# Designing a minibinder against an NYN domain-containing protein

The target is an NYN domain-containing protein from a Planctomycetota bacterium.

Target sequence: MSRHGALHVLVDGHNVLHLDPRLRGLIAASPERARAELERLLANRPRVVLFYDGGPGGVVSEARRQGLAIDYSGAGSADDRIMRWLLFHPDARATLVSDDAELTRRARAVGARILPARGFLDAVQGGPEAPVKPDRALSPAEVDEWMKIFGVEE

Starting binder: SESEKREKLLEIIANFIQFFEDHSKSDEDIDEIIFIERILQKSEDIEDLKEFLKFLKELLKEIMQ

Structure prediction before any mutation:
């Protein structure tokens, strides 16, 4: 059952693995170690789904490791699995992490927000988990004024 | 300047997130919003911040119903 209003982050595994400098070096020696490291960095994020091409047995399958959902495309493509996910969860507020131009064009067309894969893991690993606090609270009137200036209202 | 606009957008986003933390019943949603904000703070594209703010506004409407 889809949770109404639930936030999801969809990660293009192949794209992230090849764009992150730390993981790119591991792929040539051991793709398994590179995937394990990515999975460890994303562990215990229940709203994240990590998509890979291929997978065990060459079939579409799903796994959960360290509190992380993983989707394997089998003989097809992870791009098509991502697009299928988006179409089957139209009420989800999904964000796709990928630098692939064609995939991101397709995902935007169905309403997904796009975040770059380059630098993604630096952001995930950087800094304390504490939220950023504003220097001062803005009044509701100030917020409304700035929202209109930025064109976010109506 | 564009730098000033970006800083103001980030400040507004932070105010919305503080409001969600104060009023939301879903710690999981708050954790994901903070995660996305952290990623967006690295973005050079001010339009990404505007789209996120639009998203937060719509989410607020749904929570407050």

All structures and changes in binding described here are a computer model's predictions, not measurements.

## 1. Position 42

The first round edits binder lysine 42 to tyrosine, in helix 2. The template, meaning the best design so far, is the starting binder, which has no reliable placement on the target.

Predicted binding is about the same, and the template stays. Tyr42 lies against target Gly119, Asp122, Ala123 and Pro128, apparently too little to anchor the binder.

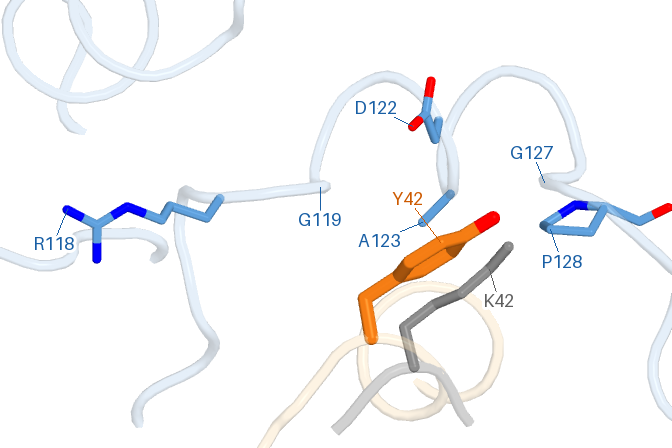
Lysine 42 to tyrosine near target Gly119, Asp122, Ala123 and Pro128, with the old side chain gray, the new one orange and target residues blue. Only one of the repeated predictions is pictured each time, with dashes for its possible hydrogen bonds; only those that persist from model to model count as bonds in the text.

## 2. Position 62

Glutamate 62 to aspartate shortens an acid in helix 3 that has no defined partner yet.

The variant scores level with the template and is dropped. Its placement remains uncertain.

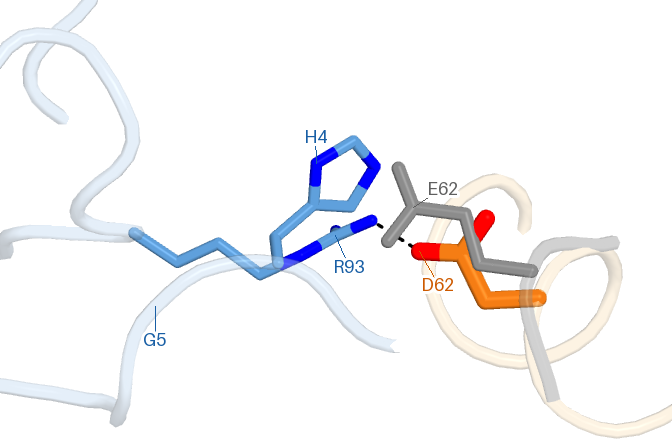
Glutamate 62 to aspartate, with target His4, Gly5 and Arg93.

## 3. Positions 5 and 41

The edits are lysine 5 to glutamate, in helix 1, and glutamine 41 to arginine, in helix 2. Neither old residue has established contacts.

Predicted binding hardly moves, so neither is kept. Glu5 meets target Phe150 and Arg41 grazes target Val132, nonpolar partners that offer no complementary charge.

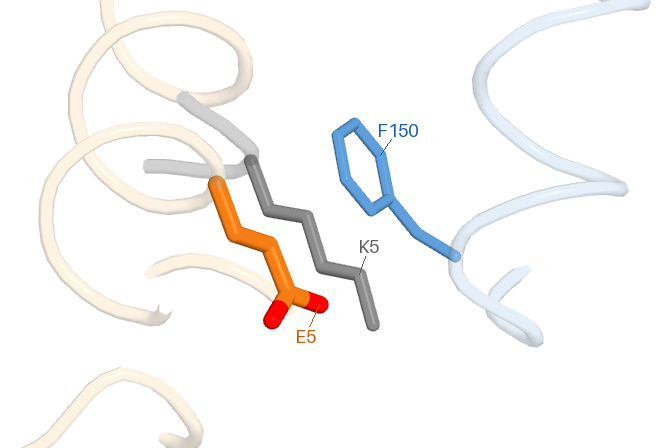
Lysine 5 to glutamate, with target Phe150.

## 4. Positions 11 and 32

Glutamate 11 to lysine, in helix 1, comes with glutamate 32 to methionine, in helix 2. The old acids have no dependable contacts.

The pair is computed to be favorable and enters the template. Met32 nestles against target Leu7, Val9 and Arg47, while Lys11 only brushes target Val132. A flexible, nonpolar side chain plausibly suits the leucine and valine better than an acid does, though neither edit is tested alone.

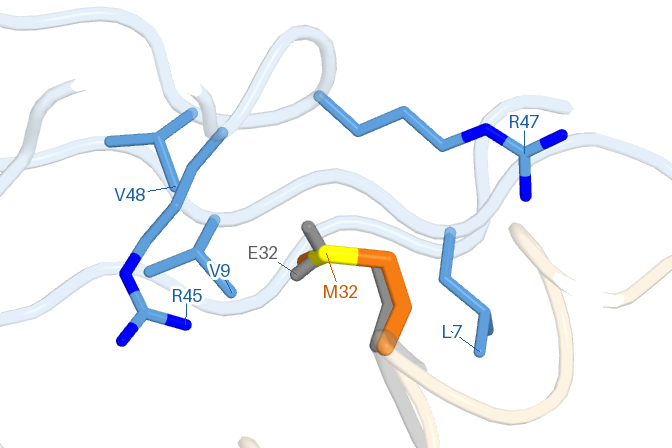
Glutamate 32 to methionine, with target Leu7, Val9 and Arg47.

## 5. Positions 5 and 16

This round combines lysine 5 to glutamate and phenylalanine 16 to leucine. Lys5 rests on target Phe150, and Phe16 on target Val143 and Met147.

The computed effect is neutral, and the template stands. Glu5 has no lasting partner and Leu16 retains only Val143, suggesting that the lost contacts matter little.

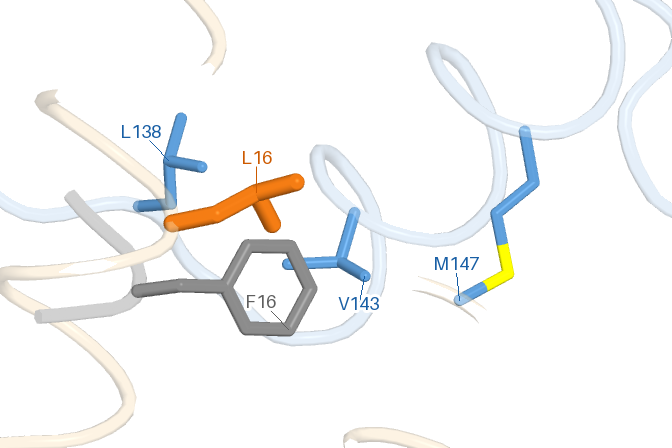
Phenylalanine 16 to leucine, with target Val143 and Met147.

## 6. Positions 29, 38 and 58

The edits are aspartate 29 to methionine, arginine 38 to phenylalanine and glutamate 58 to isoleucine. Asp29 and Glu58 form salt bridges with target Arg47 and Arg93, respectively. Arg38 hydrogen-bonds to the backbone of target Gly126.

The variant is predicted to bind worse and is discarded. The model can no longer place it reliably, perhaps because nonpolar replacements cannot maintain these polar links.

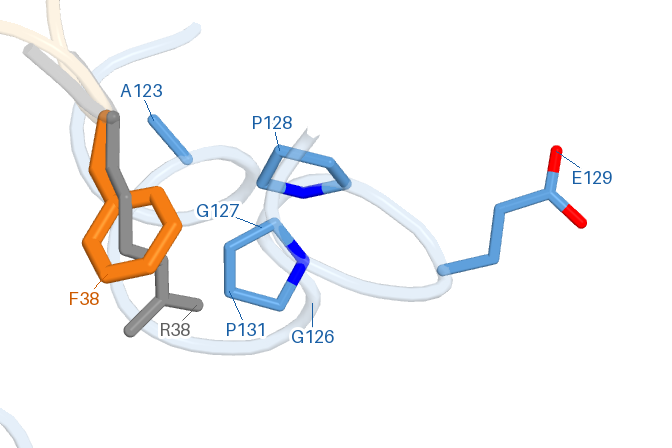
Arginine 38 to phenylalanine, with target Ala123, Gly126 and Gly127.

## 7. Position 59

Leucine 59 to glutamine changes a helix 3 residue that just reaches target Arg93.

Predicted binding is essentially unchanged, and leucine stays. Gln59 finds no stable partner, and binder Glu62 loses its salt bridge to Arg93, which seems dispensable here.

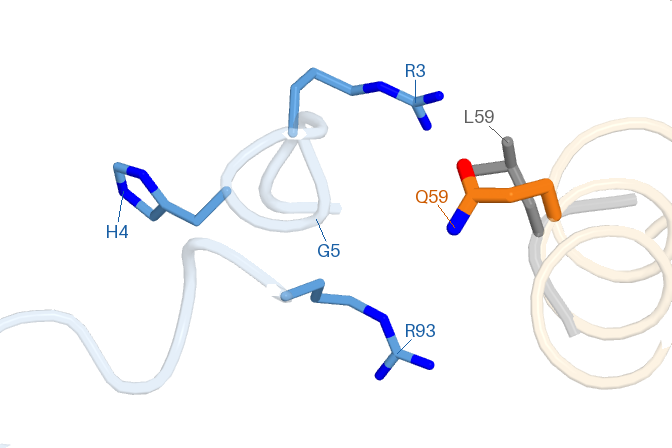
Leucine 59 to glutamine, with target His4 and Arg93.

## 8. Positions 28 and 35

Glutamate 28 to aspartate accompanies phenylalanine 35 to tryptophan. Glu28 forms a salt bridge with target Arg47, while Phe35 sits among target Val9, Arg45, Phe120 and Val124.

The pair scores below the template and is rejected. No trustworthy pose remains. Tryptophan may crowd the pocket, or the shorter acid may reach Arg47 poorly.

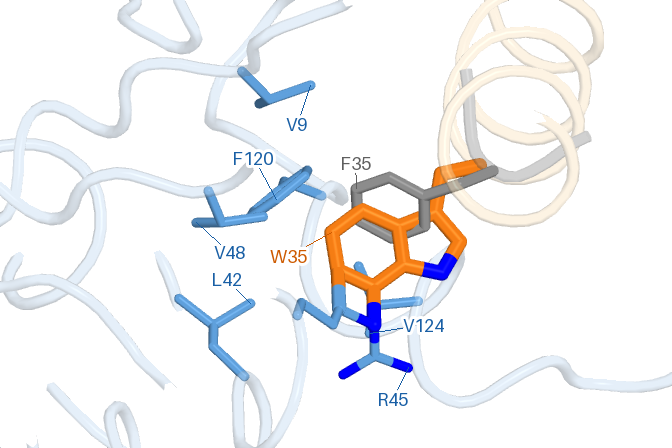
Phenylalanine 35 to tryptophan, with target Val9, Arg45, Phe120 and Val124.

## 9. Positions 51 and 55

Helix 3 receives glutamate 51 to serine and phenylalanine 55 to aspartate. Glu51 skims target Arg108 and Arg113, and Phe55 leans on target Leu7 and Arg93.

Predicted binding is stronger, and both edits are kept. Ser51 hydrogen-bonds to Arg113, and Asp55 forms salt bridges with Arg93 and Arg113. Binder Phe52 gains contact with Arg113, and binder Leu59 meets Leu7 as binder Met32 leaves it. This basic patch appears to reward well-placed polar partners.

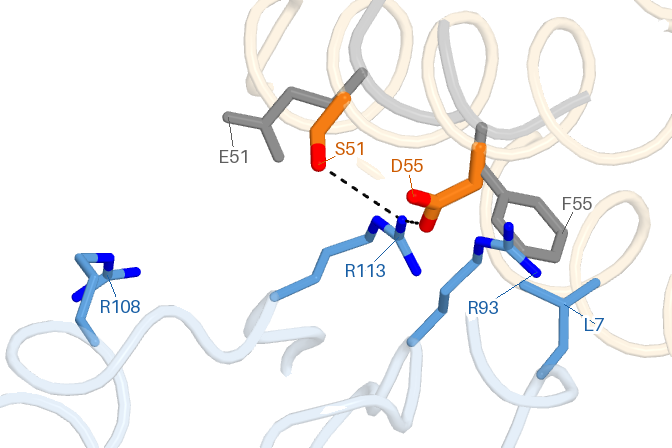
Phenylalanine 55 to aspartate and glutamate 51 to serine, with target Leu7, Arg93 and Arg113.

## 10. Positions 8 and 57

The edits are lysine 8 to isoleucine and lysine 57 to asparagine. Lys8 touches target Phe150, while Lys57 touches target Met147 and forms a salt bridge with target Glu153.

The variant scores about even with the template and is set aside. Ile8 adds target Trp146, whereas Asn57 keeps Met147 but loses the bridge. Gain and loss may cancel.

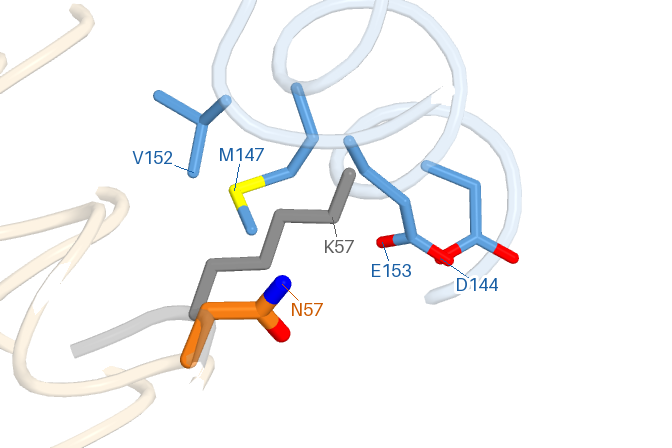
Lysine 57 to asparagine, with target Met147 and Glu153.

## 11. Positions 16, 29 and 38

This round tries phenylalanine 16 to leucine, aspartate 29 to glutamate and arginine 38 to phenylalanine. Phe16 contacts target Val143 and Met147, Asp29 pairs with target Arg47, and Arg38 sits near the like-charged target Arg45.

No clear change is predicted, so none is kept. Leu16 holds Val143, Glu29 scarcely reaches Arg47, and Phe38 grazes target Ala123 and Gly127. Relief from repulsion may offset the lost salt bridge.

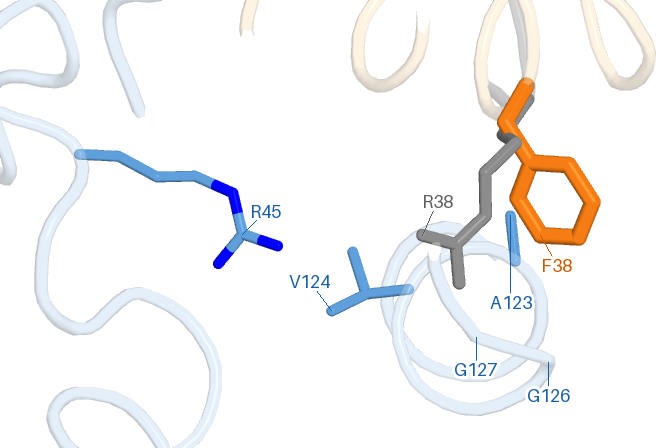
Arginine 38 to phenylalanine, with target Arg45, Ala123 and Gly127.

## 12. Positions 9 and 51

Leucine 9 to tyrosine is paired with serine 51 to threonine. Leu9 has no consistent target partner, while Ser51 hydrogen-bonds to target Arg113.

The combination is computed to be unfavorable and is dropped. Tyr9 contacts target Phe150 and Val152 and hydrogen-bonds to the Phe150 backbone. Thr51 touches Arg113 without a hydrogen bond, and binder Glu62 loses one to target His4. The bond to Arg113 may be worth more than the additions, but the contacts do not settle this.

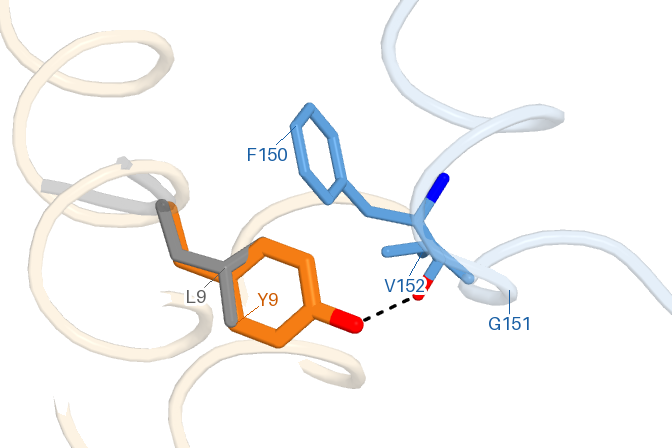
Leucine 9 to tyrosine, with target Phe150 and Val152.

## 13. Positions 28 and 52

The edits are glutamate 28 to alanine and phenylalanine 52 to glutamate. Glu28 touches target Pro46 and forms a salt bridge with target Arg47, and Phe52 lies along target Arg113.

Predicted binding is far weaker, and the template is retained. The binder's placement becomes uncertain. Losing the salt bridge, swapping a ring for a charge, or both could be responsible.

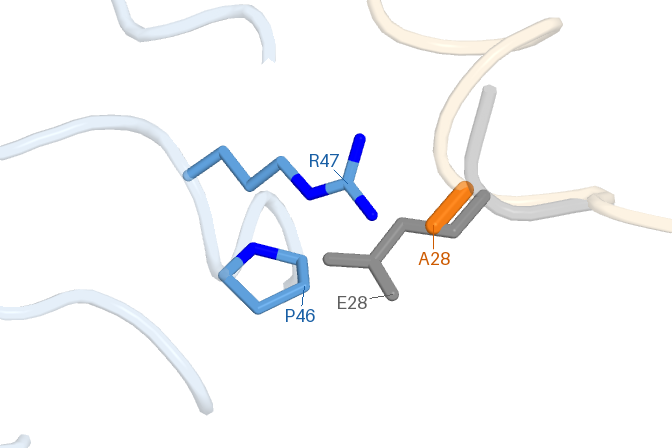
Glutamate 28 to alanine, with target Pro46 and Arg47.

## 14. Position 42

Lysine 42 to tyrosine returns on the current template, where Lys42 touches target Ala123.

The edit scores above the template and is adopted. Tyr42 covers target Gly119 and Ala123, and binder Phe35 gains target Leu42. These small residues probably leave room for a flat ring. The same edit was neutral in round 1, so its benefit seems to need an already anchored binder.

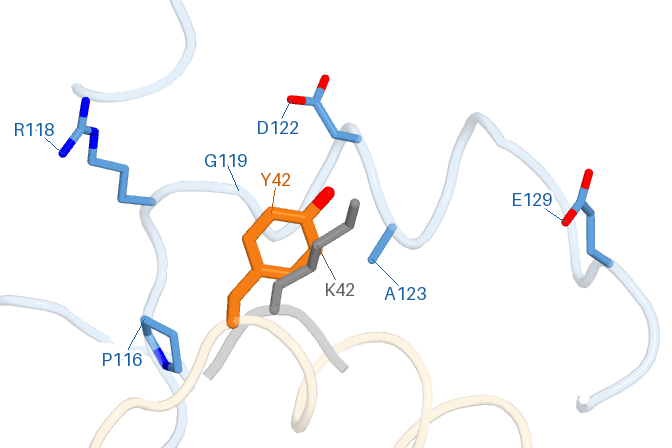
Lysine 42 to tyrosine, with target Gly119, Asp122 and Ala123.

## 15. Positions 35, 51 and 52

The edits are phenylalanine 35 to histidine, serine 51 to glutamine and phenylalanine 52 to tryptophan. Phe35 fills a pocket including target Val9, Leu42, Val48, Phe120 and Val124. Ser51 hydrogen-bonds to target Arg113, and Phe52 touches target Leu7 and Arg113.

This design is predicted to bind worse and is not kept. His35 touches only target Ala123, Gln51 scarcely meets Arg113, and binder Met32 leaves target Val9, Arg47 and Val48. Trp52 gains target Thr95, Leu115 and a hydrogen bond to the Ile114 backbone, which likely cannot make up for the vacated pocket.

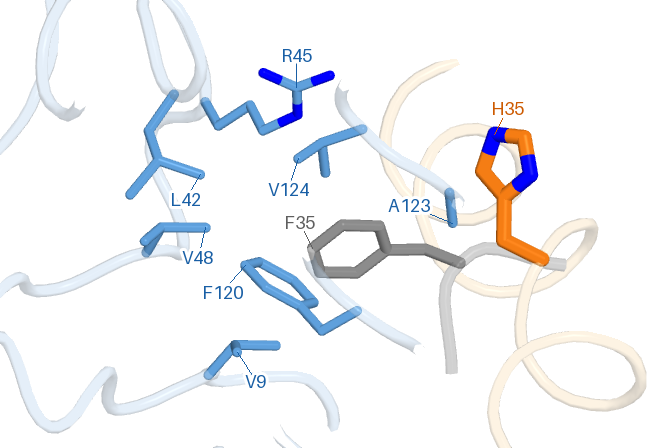
Phenylalanine 35 to histidine, with target Val9, Phe120, Ala123 and Val124.

## 16. Positions 15, 16 and 39

Asparagine 15 to tyrosine joins phenylalanine 16 to leucine and isoleucine 39 to leucine. On the target, Asn15 touches Pro134 and Leu138, Phe16 touches Val143 and Met147, and Ile39 touches Leu115 and Phe120.

The set is computed to be favorable and becomes the template. Tyr15 keeps the same partners, Leu16 retains Val143, and Leu39 adds target Val9. Since Leu16 appeared in two neutral rounds, the larger surface of Tyr15 or the different branching of Leu39 is the likelier cause.

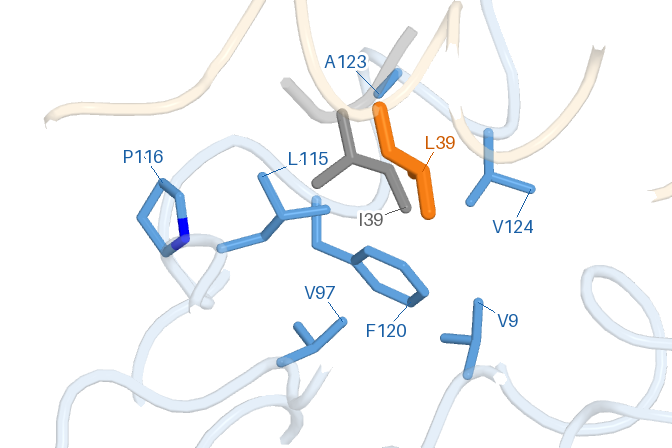
Isoleucine 39 to leucine, with target Val9, Leu115 and Phe120.

## 17. Positions 9, 32 and 45

The edits are leucine 9 to valine, methionine 32 to aspartate and, in a loop, aspartate 45 to glutamine. Leu9 touches target Phe150, Met32 contacts target Leu7, His8, Arg47 and Val48, and Asp45 pairs with target Arg108.

The variant scores far below the template and is discarded. Val9 keeps Phe150, but Gln45 loses the salt bridge and the binder shifts. Asp32 trades its nonpolar contacts for a salt bridge to Arg47, which binder Glu28 no longer touches. This echoes round 4 in suggesting that an acid suits position 32 poorly, though the other edits may contribute.

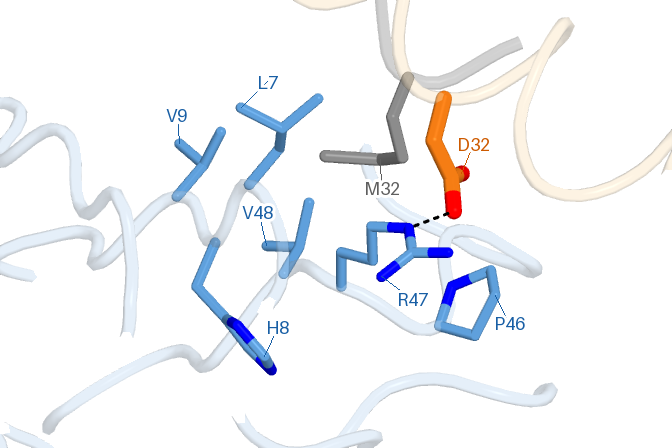
Methionine 32 to aspartate, with target Leu7, His8, Arg47 and Val48.

## 18. Positions 43, 53 and 57

This round makes serine 43 to aspartate, leucine 53 to isoleucine and lysine 57 to asparagine. Ser43, in a loop, brushes target Leu115 and Pro116. Leu53 and Lys57 touch target Met147, and Lys57 forms salt bridges with target Asp144 and Glu153.

The design is predicted to bind better, and all three edits carry forward. Asp43 settles against Leu115 and Pro116, Ile53 moves to target Val152, and Asn57 hydrogen-bonds to the Val152 backbone. A closer fit may outweigh the lost bridges. Asn57 was part of a neutral pair in round 10, so it cannot be credited alone.

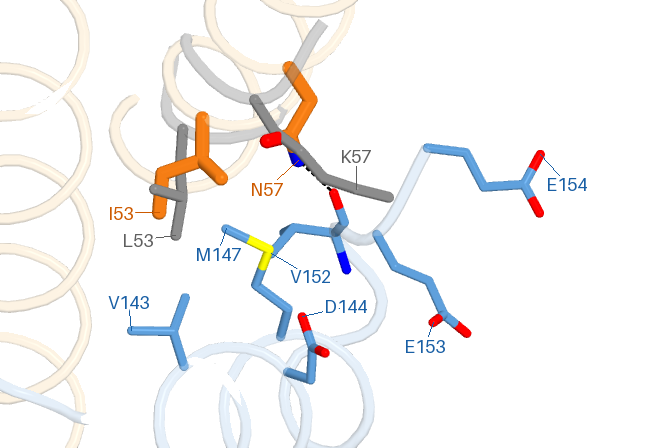
Lysine 57 to asparagine and leucine 53 to isoleucine, with target Asp144, Met147, Val152 and Glu153.

## 19. Position 11

Lysine 11 to glycine removes a side chain that rests on target Trp146.

Predicted binding holds steady, and the template stays. Gly11 only grazes target Leu138, so Lys11 appears to contribute little here.

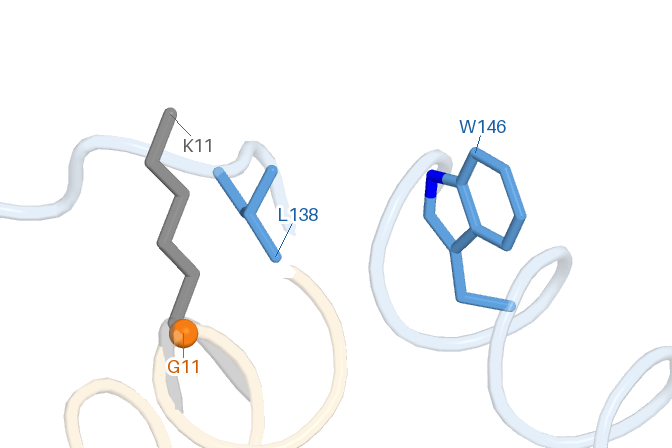
Lysine 11 to glycine, with target Leu138 and Trp146.

## What this target wants

The best design is the template from round 18, with the edits of rounds 4, 9, 14, 16 and 18. It has a confidently modelled interface and is predicted to bind far better than the start.

Final binder: SESEKREKLLKIIAYLIQFFEDHSKSDEDIDMIIFIERLLQYDEDIEDLKSFIKDLNELLKEIMQ

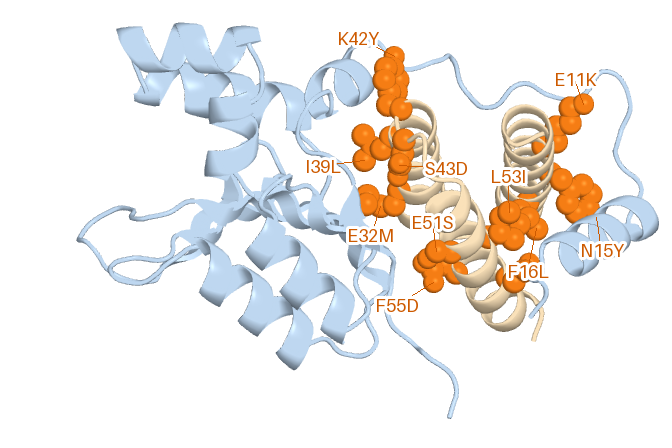
The final complex, with the target pale blue, the binder pale orange and side chains that differ from the start as orange spheres.

The predictions favor a nonpolar center on binder helix 2. Met32, Phe35 and Leu39 cover a surface formed by target Leu7, Val9, Val48, Leu115, Phe120 and Val124. Beside them, tyrosine at 42 lies over target Ala123 and is the only edit shown to help alone.

Around this center, the predictions favor partners for the target's arginines. Binder Glu28 and Asp29 pair with Arg47, Glu58 pairs with Arg93, and Asp55, Ser51 and the Phe52 ring engage Arg113. Binder Ile12, Tyr15 and Leu16 cover target Leu138, Val143, Trp146 and Met147, while binder Ile53 and Asn57 hold target Val152.

The predictions argue against an acid at 32, histidine or tryptophan at 35, shortening Glu28, replacing Phe52 and enlarging Ser51. These warnings all come from combined edits, so each is provisional.